# Designing a minibinder against snaclec bothrojaracin subunit alpha

The binder covers a surface of snaclec bothrojaracin subunit alpha where exposed aromatic and aliphatic side chains lie beside an acidic helix and a glutamate-rich loop. The target is part of a venom protein from Bothrops jararaca.

Target sequence: DCPSDWSSHEGHCYKFFQQKMNWADAERFCSEQAKGGHLVSFQSDGETDFVVNLVTEKIQSTDLYAWIGLRVQNKEKQCSSKWSDGSSVSYENVVGRTVKKCFALEKEQEFFVWINIYCGQQNPFVCKSPPP

Starting binder, 68 residues: MTERQMQFRDAAKLAKEVLNRTAGEGLSEKEIYRIVLAEYRRRGMPLEEETLYKVFLHLYQFAMIMAQ

Backbone model:
Amino acid sequence: DCPSDWSSHEGHCYKFFQQKMNWADAERFCSEQAKGGHLVSFQSDGETDFVVNLVTEKIQSTDLYAWIGLRVQNKEKQCSSKWSDGSSVSYENVVGRTVKKCFALEKEQEFFVWINIYCGQQNPFVCKSPPP
Amino acid sequence: MTERQMQFRDAAKLAKEVLNRTAGEGLSEKEIYRIVLAEYRRRGMPLEEETLYKVFLHLYQFAMIMAQ
Repeated sequence: DCPSDWSSHEGHCYKFFQQKMNWADAERFCSEQAKGGHLVSFQSDGETDFVVNLVTEKIQSTDLYAWIGLRVQNKEKQCSSKWSDGSSVSYENVVGRTVKKCFALEKEQEFFVWINIYCGQQNPFVCKSPPP
Repeated sequence: MTERQMQFRDAAKLAKEVLNRTAGEGLSEKEIYRIVLAEYRRRGMPLEEETLYKVFLHLYQFAMIMAQ
């Protein structure tokens, strides 16, 4: 069924990867690790519980996020503000929420909540695939 | 799962139930949260109110993003 180093749950295979990658690289990596592989998706509460347990078991205590397979691709403007003098906000001290297009599980919420964060951030992740 | 994780799971499930039930009613974030908090207290669930709000807020923001 699943490879020996992957976990099985309800007809799919899952693996947590400690390697930190941005979202796009993690998604590509999942496809390279298993036929039909992708960053994890969720179809039920049971699947969510399983993945949360997997992440909790494997993630290092210093990592705050784990990538999941959801990315918002609408064309809405990401930069939402101008300075009062009309100039664009192009210098940012902190990445604003308007540029957050990708989703991760967050440790602060015990990995049960999908949080919107910057796609370029490097995080560990969970891959999901059908059985070989 | 730890007891703390189960508290978060239950809080998230409750928040999702209320968000789904109130979808399309035109309620504000705070109005929906008030319903979540009232039901949370009624069920005697143990997560701190500040933490419950954070769980709710993330789920609310997700729903707003996906509705765009």

The binder meets this surface mainly through helices 1 and 3. All structures and binding effects described here are computed, not measured in a laboratory. Each variant makes replacements in the parent sequence, the best binder so far.

1. What does H58Y's longer aromatic ring do when paired with a methionine, as H58→Y + I65→M? In helix 3, H58 rests against target Q109, V113 and I115, and I65 against target V72 and N116. Predicted affinity hardly moves, so the parent sequence stays. Y58 keeps the same partners, while M65 trades its own for target F103.

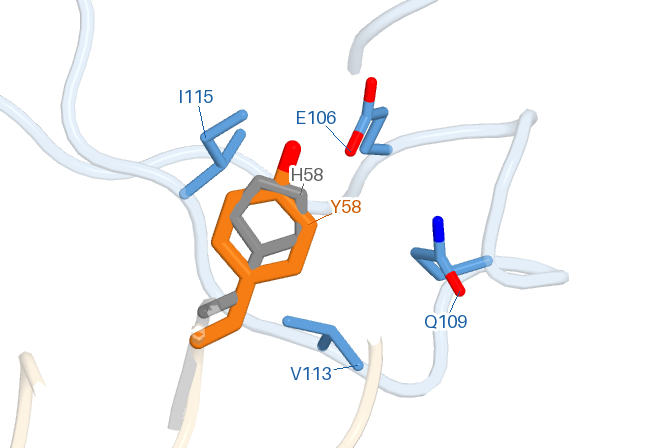
H58→Y beside target E106, Q109, V113 and I115, with the old side chain gray, the new one orange and target residues blue. Here and below, any dashes link polar atoms that lie close in one sampled model; the text goes by what most predictions agree on, which may be fewer bonds.

2. What happens with H58→I + L59→A, where H58 meets target Q109, V113 and I115 and its neighbor L59 has no lasting target contact? The pair is expected to help and is carried forward. I58 keeps those partners, binder K13 gains a salt bridge to target D45, and binder R4 loosens from target E110. Isoleucine may suit the aliphatic patch better, although A59, still off the interface, could contribute.

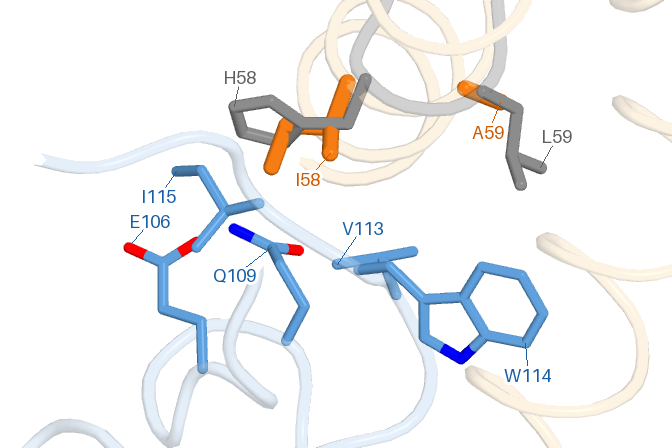
H58→I + L59→A near target Q109, V113, W114 and I115.

3. How does R9→F + K54→L + I58→L fare? R9 in helix 1 pairs with target D49 and touches F112, K54 in helix 3 pairs with target E108, and I58 covers the aliphatic patch. Predicted affinity falls sharply, and no reliable binding pose emerges. Removing positive charges that face acidic residues is a plausible cause, but the replacements cannot be separated.

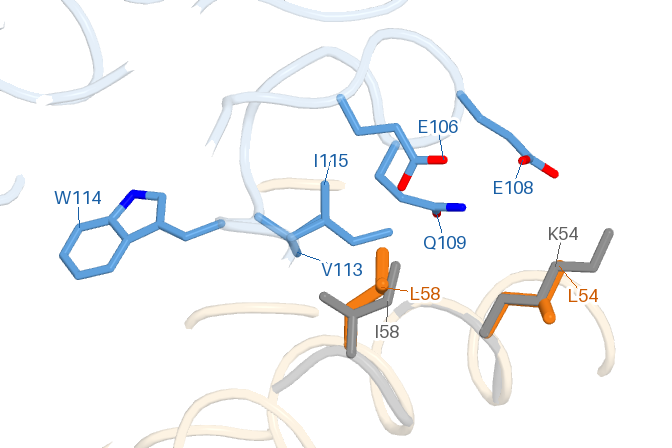
I58→L + K54→L laid onto the parent's pose, near target E108, Q109, V113 and I115.

4. Binder R4 in helix 1 grazes target E110, and K54 forms a salt bridge with target E108, so what follows from R4→M + K54→H? The modelled interaction gets weaker. M4 lies against target E110, but H54 only brushes target Q109. Histidine is mostly uncharged, so the lost salt bridge may outweigh the new packing.

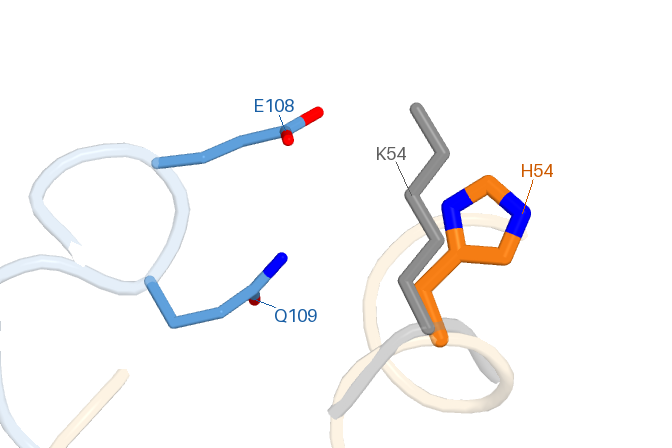
K54→H beside target E108 and Q109.

5. What is the effect of R9→N + K13→Y + F62→V? R9 and K13 pair with target D49 and D45 respectively, while F62 in helix 3 nestles among target L70, F103 and W114. The predicted effect is strongly negative, and the binder cannot be placed with confidence. Lost charge pairing, an underfilled hydrophobic patch or both could be responsible.

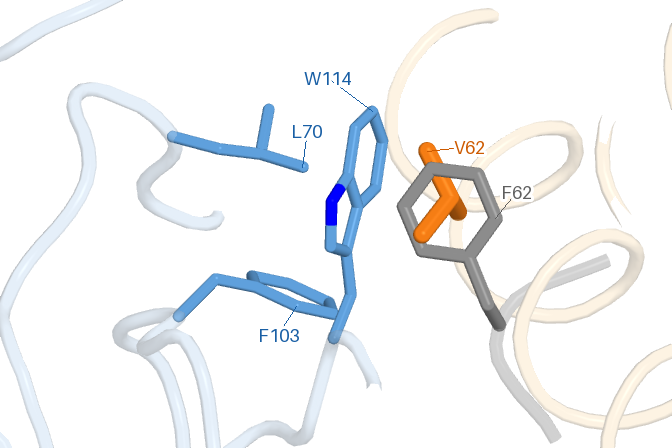
F62→V with target L70, F103 and W114.

6. How does M1→F + K13→H + K16→R compare? The N-terminal M1 touches target D49 and F112, K13 pairs with target D45, and K16 in helix 1 currently has no steady partner. Predicted affinity rises, and all three replacements are kept. F1 additionally reaches target V52 and N53, and H13 hydrogen-bonds to target D45 and D49. R16 bonds to the backbone of target F112 and leans on W114. Elsewhere, binder R4, A12 and M66 gain contacts, while Q5 loses its hydrogen bond to target T56. Broader packing and new polar bonds may share the credit.

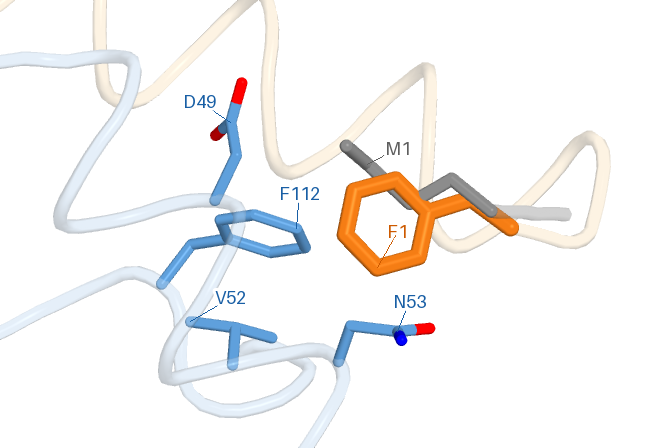
M1→F with target D49, V52, N53 and F112.

7. Does Q61→R matter, at a helix 3 position that just grazes target N116? The predicted effect is about neutral, and the parent sequence stands. Arginine also only skims N116, apparently finding no partner for its charge.

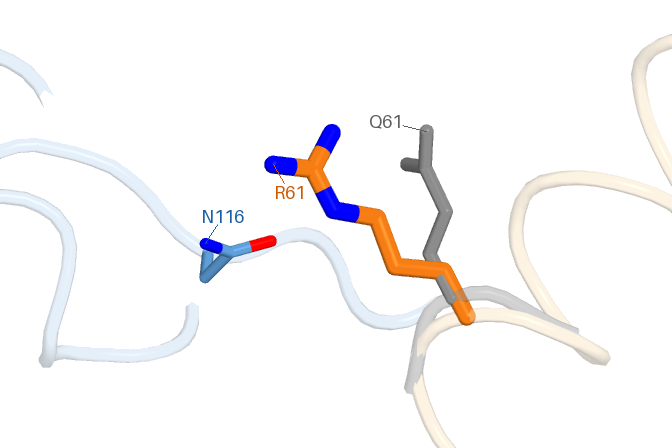
Q61→R beside target N116.

8. What comes of F62→Y + M66→I, when F62 sits against target L70, F103 and W114, and M66, a turn further along, touches L70? The pair is expected to hurt. Y62 retains its neighbors, but I66 hardly reaches L70. The cost may come from a hydroxyl in nonpolar surroundings, the shorter side chain at 66, or both.

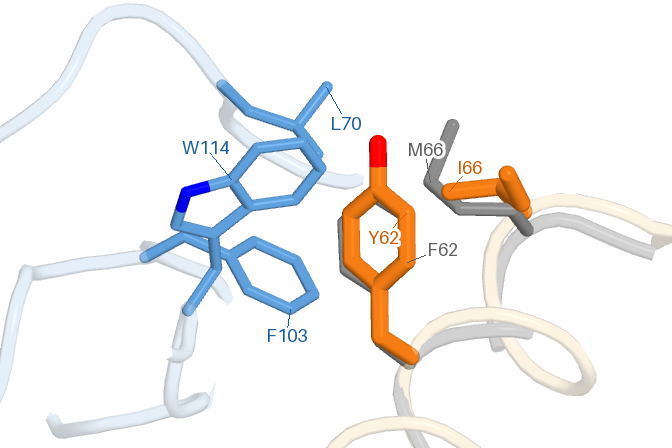
F62→Y + M66→I with target L70, F103 and W114.

9. With A12 in helix 1 against target F112 and Q61 brushing target N116, what does A12→S + Q61→R do? This variant is inferior by the score. S12 still meets F112, but binder R4 loses its salt bridge and R16 leaves target W114. Since Q61→R alone changes little, serine is the likelier cause, perhaps because its hydroxyl suits an aromatic neighbor poorly.

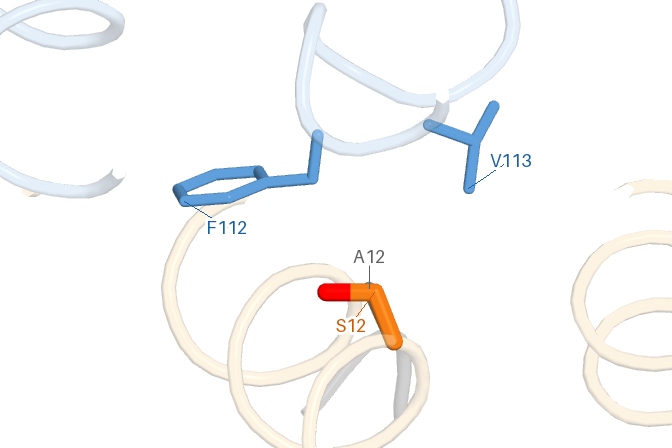
A12→S beside target F112 and V113.

10. What about L57→P, at a helix 3 site with no stable target contact? The modelled interaction gets stronger, and P57 joins the parent sequence. It has no steady target partner either, so contacts do not explain the gain. Proline usually disturbs helices, which makes this a poor basis for a general rule.

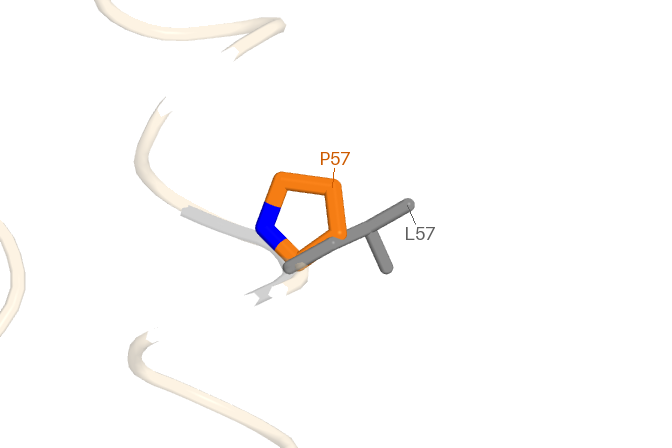
L57→P, with no target residue close enough to draw.

11. How does the binder respond to F1→L + R4→K? F1 spans target D49, V52, N53 and F112, while R4 pairs with target E110 and hydrogen-bonds to the backbone of E108. Predicted affinity falls steeply. L1 keeps only N53 and F112, and K4 retains the salt bridge without the backbone bond. Hydrophobicity and charge are preserved, suggesting that the broad ring, arginine's forked tip or both matter.

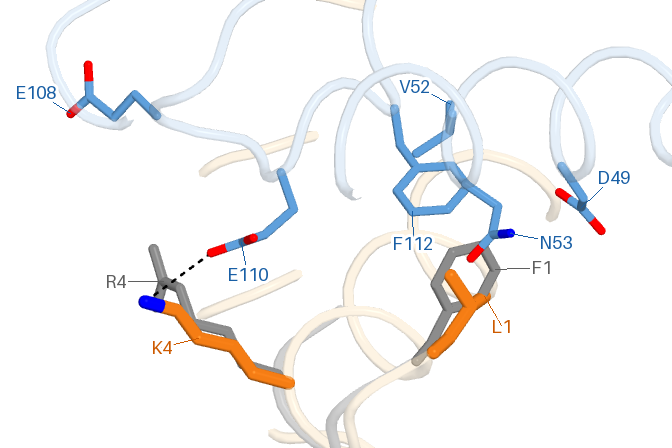
F1→L + R4→K with target D49, V52, N53, E108, E110 and F112.

12. What does R9→E + Q68→I bring, given that R9 lies against target D49 and F112 and the terminal Q68 grazes target K77? It is expected to hurt greatly, and no dependable pose is found. Repulsion between E9 and target D49 is a reasonable guess, though I68 is not tested alone.

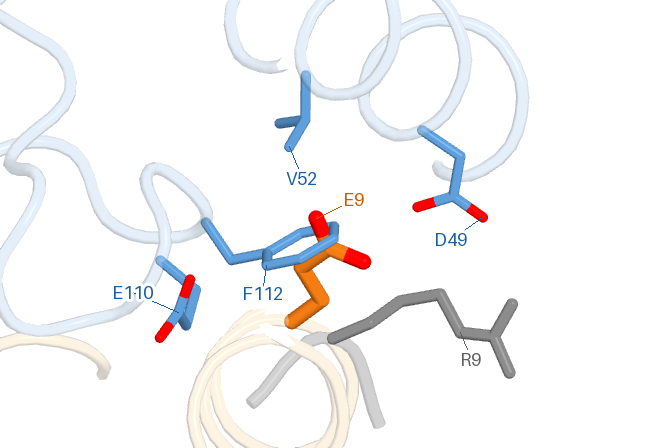
R9→E laid onto the parent's pose, near target D49, V52, E110 and F112.

13. Where does A15→S + L47→P + Q61→R lead? A15 in helix 1 and L47 in a loop lack steady target contacts, while Q61 now hydrogen-bonds to target N116. The modelled interaction is essentially unchanged, and nothing is carried forward. S15 and P47 stay off the interface and R61 merely brushes N116, suggesting that the hydrogen bond is dispensable.

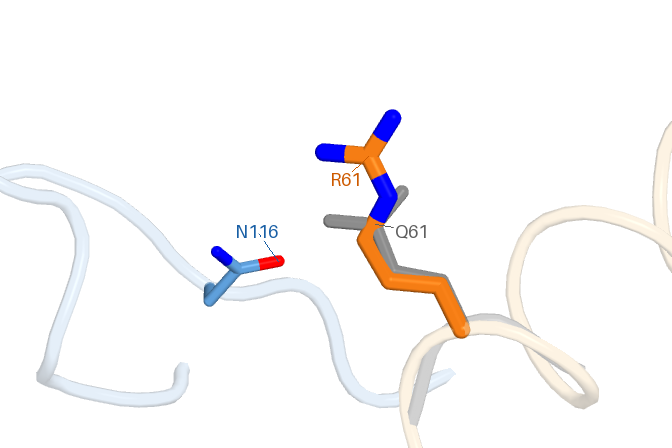
Q61→R next to target N116.

14. Neither Y40 in helix 2 nor Y53 in helix 3 consistently touches the target, so how does Y40→K + Y53→R perform? It is superior by the score and becomes the parent sequence. Neither new residue gains a steady contact to explain this. Long-range attraction to the acidic surface is one possibility.

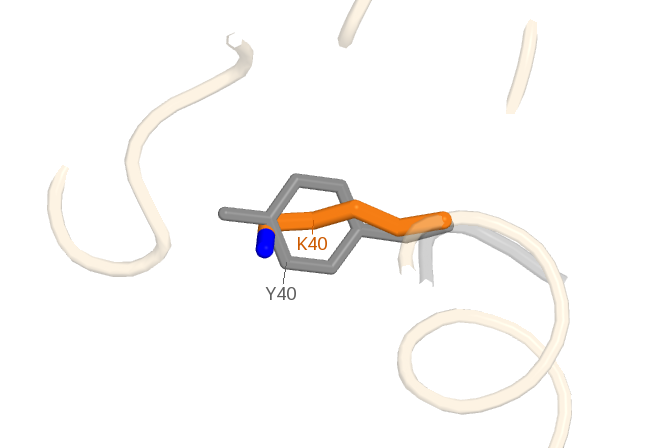
Y40→K, with no target residue near enough to show.

15. What results from R16→I + Q61→Y + I65→M? R16 engages the target's F112 backbone and W114, Q61 bonds to target N116, and I65 touches target V95, F103 and N116. The modelled interaction gets much weaker. The pose shifts, I16 and Y61 lose steady contact, and M65 meets target V72, F103 and N116. Earlier variants tolerate methionine at 65 and arginine at 61, so losing R16 is the leading suspect, though unproven.

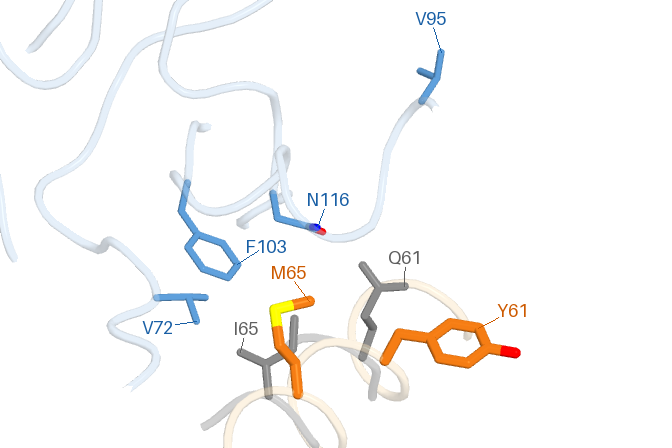
I65→M + Q61→Y with target V72, V95, F103 and N116.

16. What does A12→F do where alanine's methyl group meets target F112? Predicted affinity falls a long way. F12 touches target F112, V113 and W114, but binder H13 loses its bond to target D49, R16 its backbone bond, and I58 its contact with target Q109. The ring probably wedges apart a closely fitted region.

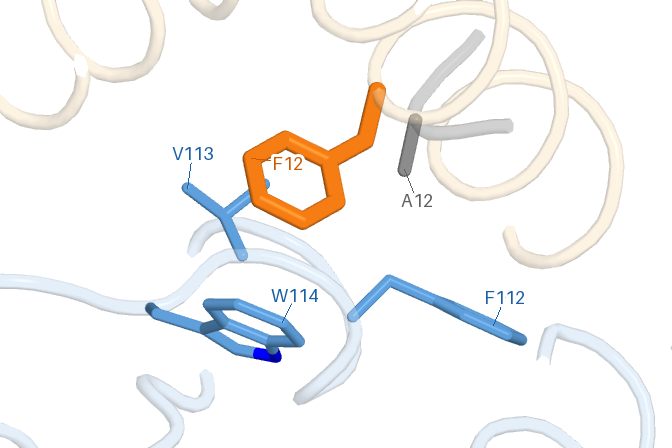
A12→F with target F112, V113 and W114.

17. How does F1→M + R9→K turn out, when both old residues touch target D49 and F112 and F1 also reaches V52 and N53? The predicted effect is negative. K9 keeps its neighbors and adds a salt bridge to target D49, while M1 only skims F112. Lost packing at position 1 seems the likelier cause.

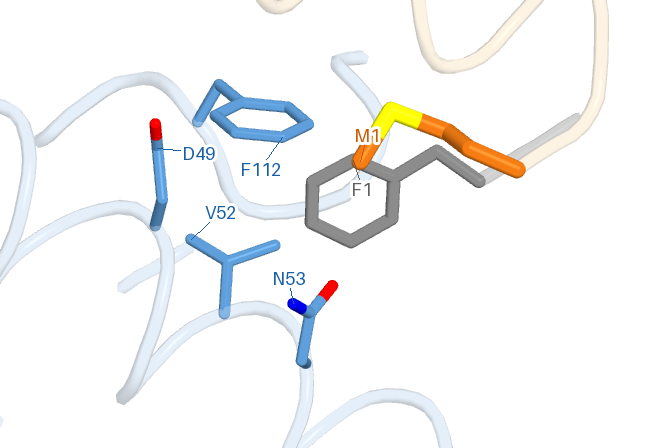
F1→M with target D49, V52, N53 and F112.

The best design overall is variant 14, far superior to the start in predicted binding. It carries M1→F + K13→H + K16→R + Y40→K + Y53→R + L57→P + H58→I + L59→A.

Final sequence: FTERQMQFRDAAHLAREVLNRTAGEGLSEKEIYRIVLAEKRRRGMPLEEETLRKVFPIAYQFAMIMAQ

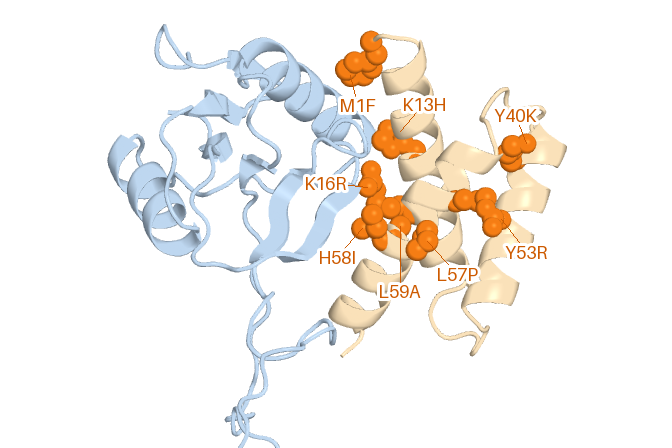
The whole final complex, with the target pale blue, the binder pale orange and side chains that differ from the start as orange spheres.

At the binder's N-terminus and along helix 1, the predictions favor phenylalanine at 1, spanning the target's helix and F112, and a small nonpolar alanine at 12. Around these they favor positive or hydrogen-bonding side chains: R4 toward target E108 and E110, a positive residue at 9 near target D49, H13 toward target D45 and D49, and R16 toward the target's F112 backbone.

On helix 3, they favor hydrophobic side chains: I58 against target V113 and I115, F62 among target L70, F103 and W114, and I65 and M66 alongside. Position 61 tolerates arginine, and K54 seems worth keeping although its salt bridge is absent from the final interface. P57 and the K40 and R53 pair are favored without steady target contact.

The predictions disfavor bulk at 12. With less certainty, because the replacements come in groups, they also disfavor serine at 12, losing the ring at 1, valine or tyrosine at 62, and neutralizing or reversing the positive charges that face the target.